# Reading the interface of a helical minibinder, mutation by mutation

The target was a heavy metal-binding domain-containing protein from Cellvibrionales: MPFITDAQFADRTILRTIGVVQGSTVRSKSLPAELSSDHVTLPGAELVTFTADLSEARSQAVDRMKIQAFIQGANAVVSTHFNTSMIDLGATEILVYGTAVIVASPTI

The starting binder had 79 residues in four helices: SSDKERLRRLKAMKEEEYEKNRKAYERKGLEDKYKEFMALLDELIEDDESVNEYMDKNPEKMDRMFYLNDEMFEVIFGN

Predicted structure:
Amino acid sequence: MPFITDAQFADRTILRTIGVVQGSTVRSKSLPAELSSDHVTLPGAELVTFTADLSEARSQAVDRMKIQAFIQGANAVVSTHFNTSMIDLGATEILVYGTAVIVASPTI
Amino acid sequence: SSDKERLRRLKAMKEEEYEKNRKAYERKGLEDKYKEFMALLDELIEDDESVNEYMDKNPEKMDRMFYLNDEMFEVIFGN
């Protein structure tokens, strides 16, 4: 299922607008092993475990949004947006939302 | 849950679309794909877990359902 940040495809006509869809996940904040209390991390170094975890969380949120679009009869999502929020107790919410649509097959 | 109710409505809509377009499904050879899609949809509806949990555990089934759905859109909006 295609999803895009723009409001329309260059090569696909929107036949129907269904409505807003969203997917989210909340991940607990846990210290990776490389950031234990006795560890010193160089300034500006990549936190590889956090990068991997947040990437998985974004993919999960996107899949949940696509599932919501699918169950409402859509075949695409347009005008997608991502939001990352810290919530209480150091948990992180990843939210993605967009407009579920029915699009025609690509022309030519 | 409301997701399961929406899926039951989607199922009913897909059944109605199939019945209205039987000749087009036969002509394009999509009857077996329709049956596969409906079987996957029934598994999703009948599973005890949430839709999100089922699809998280079954990413290949999610991808297959999206693919089959796209094939059936060709019957409705294609010539």
């Amino acid at each position: 299922m295609p999803f895009i940040t723009d409001a329309q495809f260059a090569d696909r006509t929107i036949l129907r607008t269904i409505g807003v869809v969203q997917g989210s996940t909340v991940r607990s904040k846990s210290l990776p092993a490389e950031l234990s209390s006795d560890h010193v991390t160089l300034p500006g170094a990549e936190l590889v475990t956090f990068t991997a975890d947040l990437s998985e969380a974004r993919s999960q949120a996107v899949d949940r949004m696509k599932i919501q679009a699918f169950i409402q009869g859509a075949n695409a999502v347009v005008s997608t947006h991502f939001n990352t929020s810290m919530i209480d107790l150091g948990a992180t919410e990843i939210l993605v939302y967009g407009t579920a649509v029915i699009v025609a097959s690509p022309t030519i | 849950s409301s997701d399961k109710e929406r899926l039951r409505r989607l199922k009913a809509m897909k059944e109605e679309e199939y019945e209205k377009n039987r000749k087009a499904y036969e002509r394009k050879g999509l009857e077996d794909k329709y049956k596969e899609f409906m079987a996957l949809l029934d598994e999703l509806i009948e599973d005890d877990e949430s839709v999100n949990e089922y699809m998280d555990k079954n990413p290949e089934k999610m991808d297959r359902m999206f693919y089959l759905n796209d094939e059936m859109f060709e019957v409705i909006f294609g010539n």

The site centred on a target helix presenting hydrophobic I67, F70 and I71 among polar Q60, D63, R64 and Q68. It extended onto target strands bearing L15, N75 and I102. Binder helices 1 to 3 met the target helix, while helix 4 ran from there across the strands.

All structures and effects described here were computed, and none was measured. Each variant was made from, and compared with, the best design so far, called the parent.

## The central patch and the strands

L10V+N52D+F66M probably impaired binding severely. The binder shifted: V10 kept target F70 but lost I71, D52 let go of target R64, and M66 lacked the old ring's contacts with target M1 and F70. The D63 residues of the two chains also came close together. Thinner packing and charge repulsion may both have contributed.

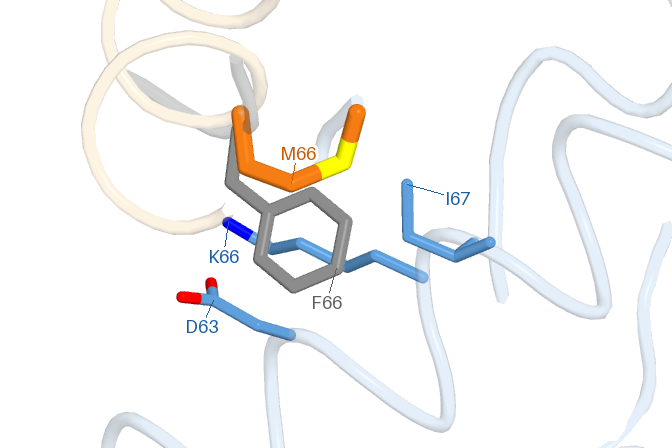
F66M beside target D63, K66 and I67, with the old binder laid onto the new pose (old side chain gray, new one orange, target residues blue). Here and below, any dashes link polar atoms that lie close in one sampled model; the description keeps to bonds found in a majority of the models.

Binding-wise, the F73M variant was predicted to be improved, and it became the parent. Methionine lay against target N75 and I102, just as phenylalanine had. The contacts do not explain the gain, though a flexible chain may fit this partly polar surface better than a rigid ring.

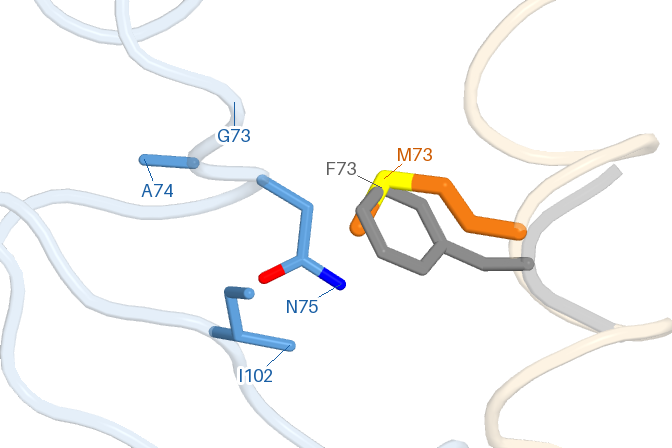
F73M with target G73, A74, N75 and I102.

G78S left the design a weaker predicted binder. Neither residue at this loop position held a contact with the target, but binder M73 lost target I102 while F77 gained target A104. Glycine may allow a backbone shape at the end of helix 4 that serine disfavors.

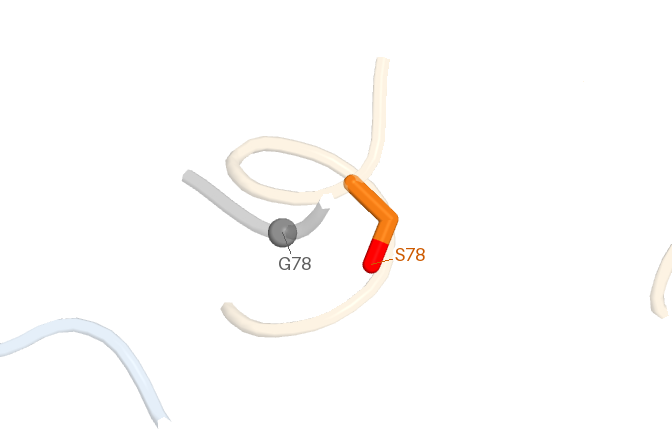
G78S, with no target residue near enough to draw.

## Along the target helix

Modelled binding by the D3H variant trailed that of the parent. Histidine still rested on target I71 but lost the aspartate's hydrogen bond to target Q68, suggesting that this bond was useful.

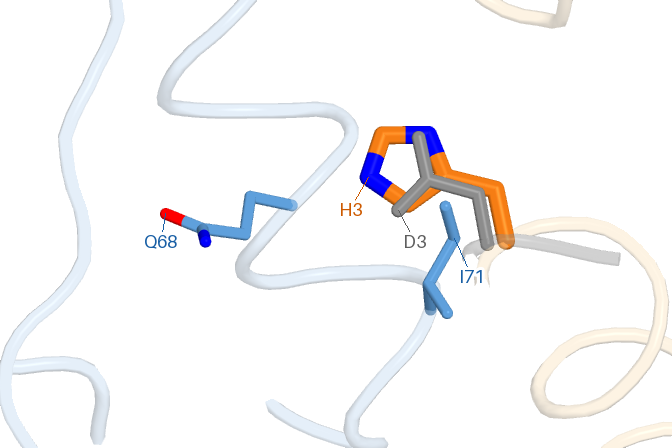
D3H with target Q68 and I71.

Following L10F+D56K+E74L, predicted affinity fell sharply. Binder F10 kept target F70 and I71, and L74 lay against target A104 and S105. Reversing the charge at position 56 traded a hydrogen bond to target Q60 and a salt bridge to target R64 for a bridge to target E56. Binder M62 and F66 also came off target I67, so the new contacts apparently could not offset the losses.

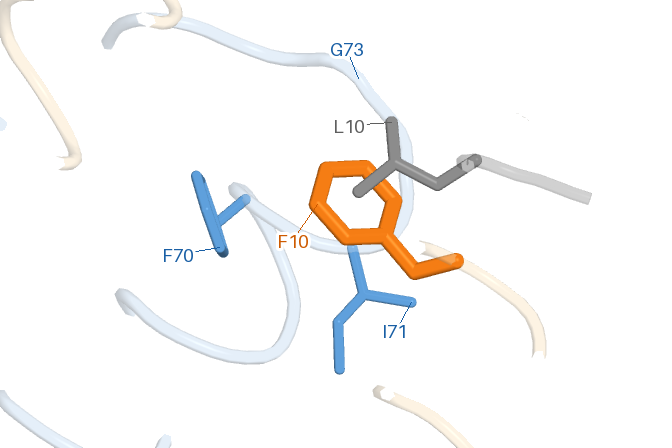
L10F with target F70, I71 and G73.

R9L probably impaired binding. Neither side chain engaged the target steadily, and the only contact change was a gain, binder V51 against target I67, which leaves the decline unexplained.

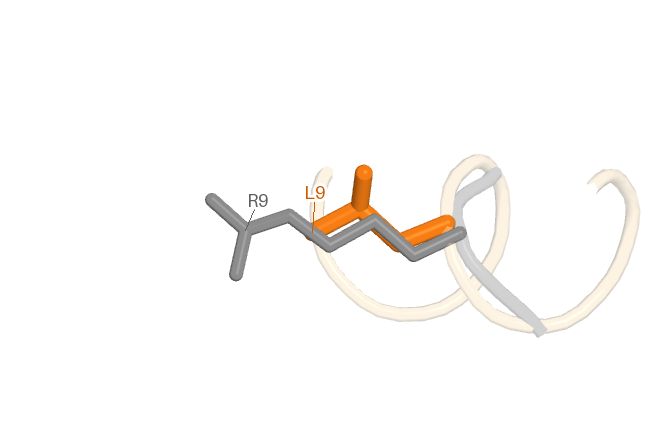
R9L, with no target residue within drawing range.

Binding-wise, the R6I+N52L+M62Y variant was predicted to be greatly impaired. In the parent, these positions touched target I71, R64 and I67, respectively. The variant could not be placed reliably on the target, so its contacts could not be interpreted.

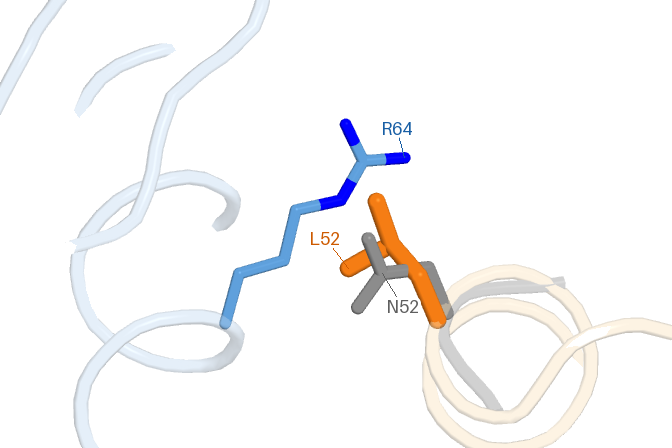
N52L near target R64, with the variant laid onto the earlier design's pose.

M65I left the design about as good a predicted binder, and was not kept. Isoleucine covered target F70 as methionine had, suggesting room for different aliphatic shapes. Additional contacts, including a hydrogen bond from binder R6 to target Q68, brought no clear benefit.

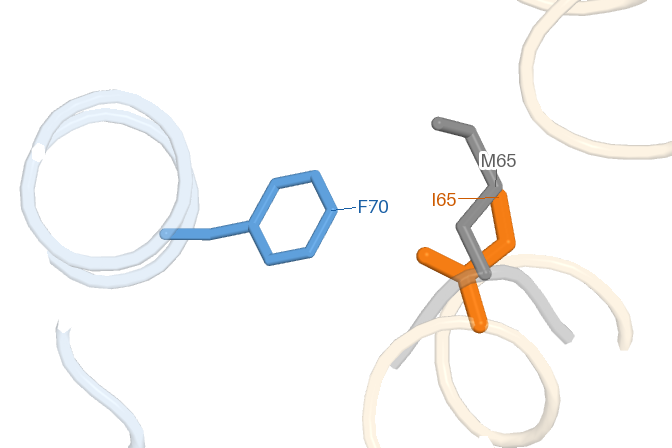
M65I with target F70.

Computed binding by the L7I+M62L+E74Y variant fell short of the parent's. Binder I7 kept target I71, L62 kept target I67 and added D63, and Y74 leaned on target S105, which glutamate had only grazed. However, binder F66 lost target I67, a possible cost that cannot be assigned to one mutation.

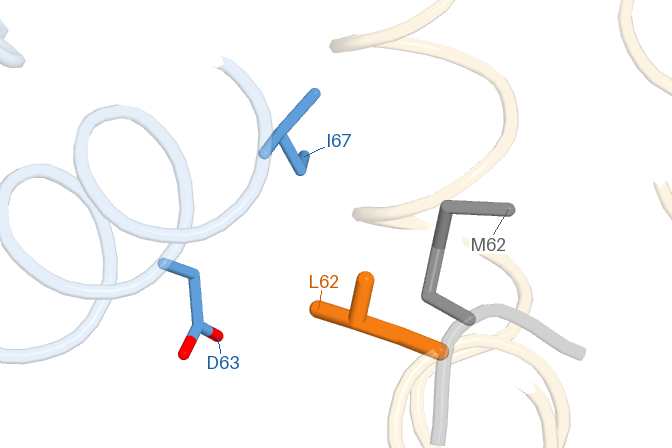
M62L with target D63 and I67.

Expected affinity decreased after M55W. Tryptophan retained target I67 and reached target D63, but binder F66 again lost I67, even as V51 gained it. The bulky indole may have crowded the side chains that share this target residue.

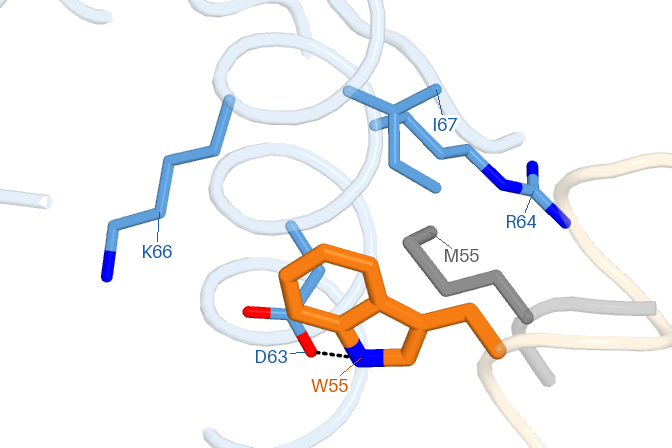
M55W with target D63, R64, K66 and I67.

D3A+M65A+D70T probably weakened binding. Binder A3 lost the hydrogen bond to target Q68 and most of the contact with I71, echoing the lost bond in D3H. Binder A65 still met target F70, although alanine offers less surface, and T70 only brushed target N75, as aspartate had. Either alanine could have contributed.

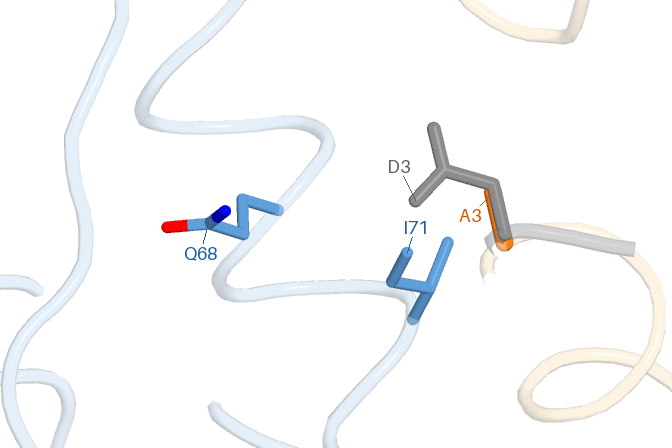
D3A with target Q68 and I71.

## Helix 4 and the polar rim

Binding-wise, the M73Q variant was essentially unchanged in the prediction, so methionine stayed. Glutamine kept target N75, gave up I102 and hydrogen-bonded to the backbone of target G73. Taken with F73M, this suggests that a slender, flexible shape mattered more here than hydrophobicity.

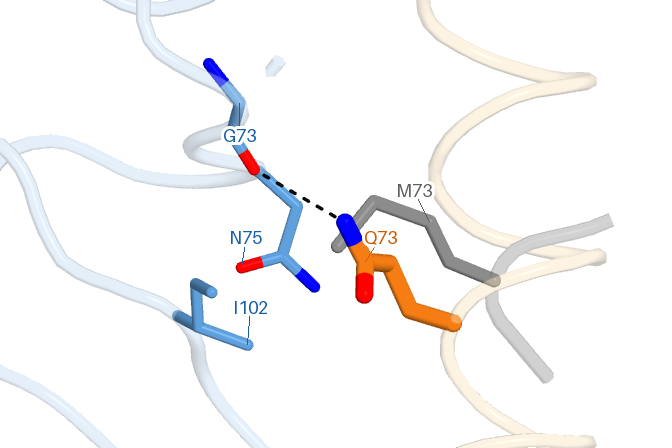
M73Q with target G73, N75 and I102.

N52T+F66W+F77L left the design a far weaker predicted binder. Binder T52 added a hydrogen bond to target R64, but D56 lost its salt bridge to that arginine and sat near the like charge of target D63. Binder W66 kept target F70 while exchanging K66 and I67 for M1, and L77 retained target L15 and I102. Both the polar network and the central packing appeared disturbed.

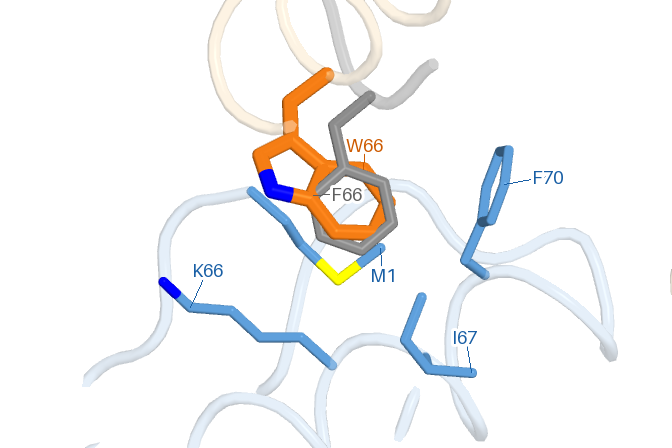
F66W with target M1, K66, I67 and F70.

Predicted binding by the R6N variant lagged behind the parent's. Asparagine still touched target I71, while binder F66 lost target I67. Arginine's longer reach and greater helix propensity may matter, but the local contacts gave no clear answer.

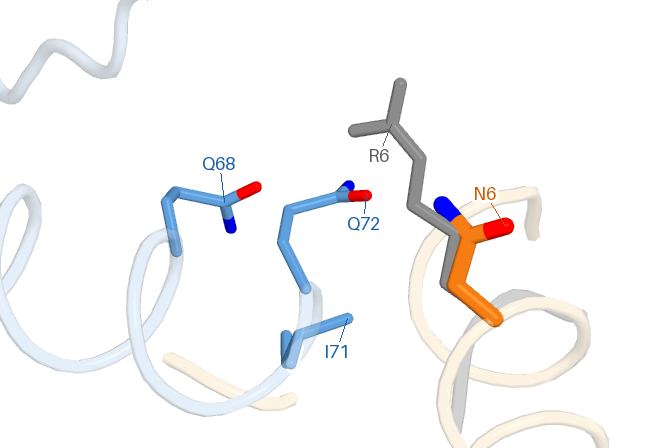
R6N with target Q68, I71 and Q72.

Following E16R+M65L+E74I, predicted affinity increased, and all three mutations passed into the new parent. Binder I74 settled against target S105, L65 maintained the contact with target F70, and R16, like the glutamate before it, had no lasting target partner. Binder R6 gained a hydrogen bond to target Q68, L7 reached target F70, and D70 formed a salt bridge with target R12, while M62 left target I67. Those three gains had also appeared in variants that did not improve, and no mutation here was tested alone, so the credit belongs to the set.

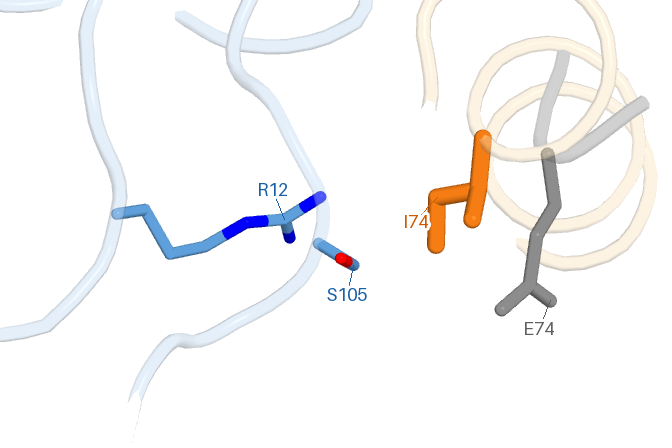
E74I with target R12 and S105.

A24F+N58H+F77Y probably impaired binding heavily. Binder positions 24 and 58 had no stable target contacts before or after, and Y77 kept target L15 and I102. Yet the binder moved, with D3 and R6 both losing their hydrogen bonds to target Q68.

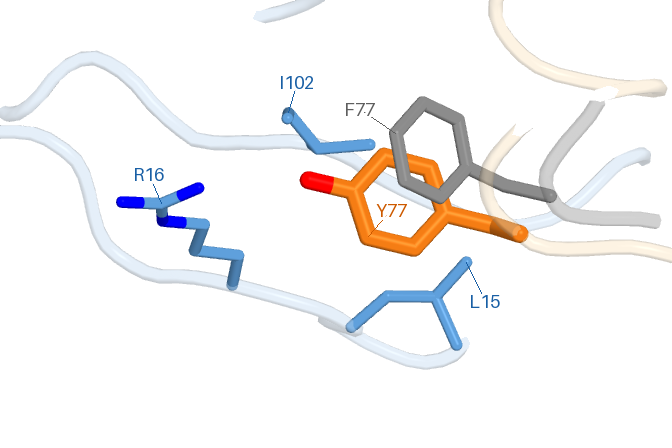
F77Y in the triple variant, with target L15, R16 and I102.

Binding-wise, F77Y alone was predicted to be about neutral, and it was not kept. Tyrosine covered target L15 and I102 as phenylalanine did. The preceding loss therefore probably came from A24F, N58H or the combination, perhaps through changes within the binder's own fold.

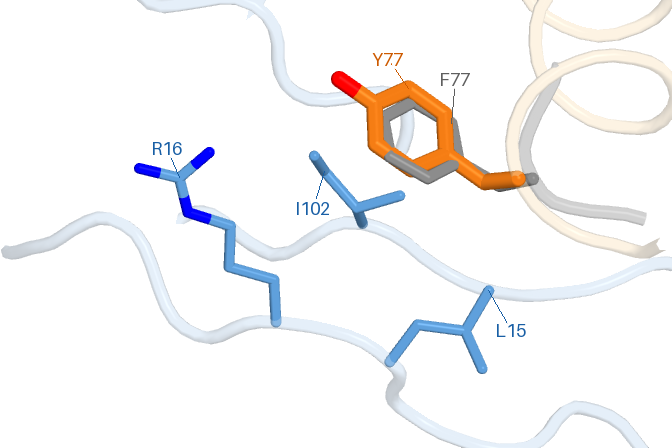
F77Y alone, with target L15, R16 and I102.

N52I left the design a much weaker predicted binder. Isoleucine still lay against target R64, but binder D56 lost both its hydrogen bond and its packing with target Q60, and D3 lost its bond to target Q68. Aspartate, leucine and threonine at position 52 had also appeared in heavily impaired variants, although alongside other mutations. Asparagine's particular shape and neutral amide may help seat helix 3 on this polar edge.

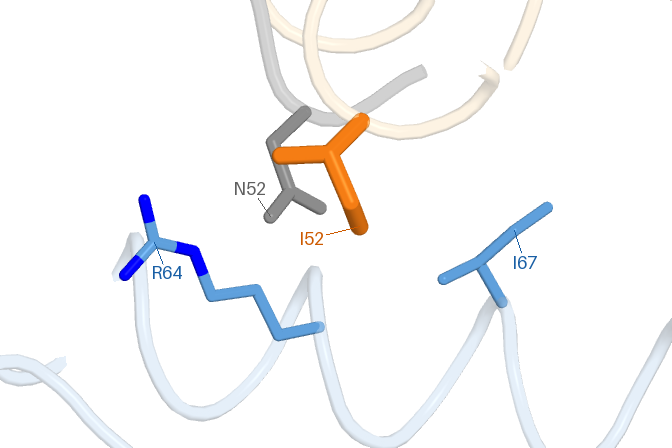
N52I with target R64 and I67.

## The whole interface

The best design carried E16R+M65L+F73M+I74 in place of E74, that is, F73M followed by E16R+M65L+E74I. Its interface was modelled with confidence, and it was predicted to bind far better than the starting design.

Final sequence: SSDKERLRRLKAMKEREYEKNRKAYERKGLEDKYKEFMALLDELIEDDESVNEYMDKNPEKMDRLFYLNDEMMIVIFGN

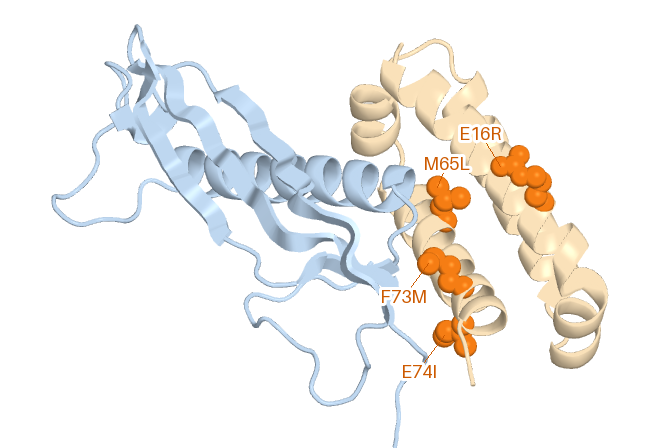
The final complex, with the target pale blue, the binder pale orange and side chains that differ from the start as orange spheres.

The predictions favor a close hydrophobic cover over target I67, F70 and I71, supplied by binder L7, L10, F37, L41, V51, M55 and F66, with a medium-sized aliphatic residue at position 65. Over the target strands, they favor flexible methionine or glutamine at binder position 73 and accept phenylalanine or tyrosine at 77. Binder I74 against target S105 is supported only as part of a set.

Around that core, the favored arrangement is polar: binder D3 and R6 at target Q68, N52 at target R64, D56 at target Q60, and D70 at target R12 and N75. The predictions argue against replacing binder N52, removing the D3 carboxylate, shortening R6 or putting tryptophan at 55. They also favor keeping binder R9 and G78, even though neither held a direct contact with the target.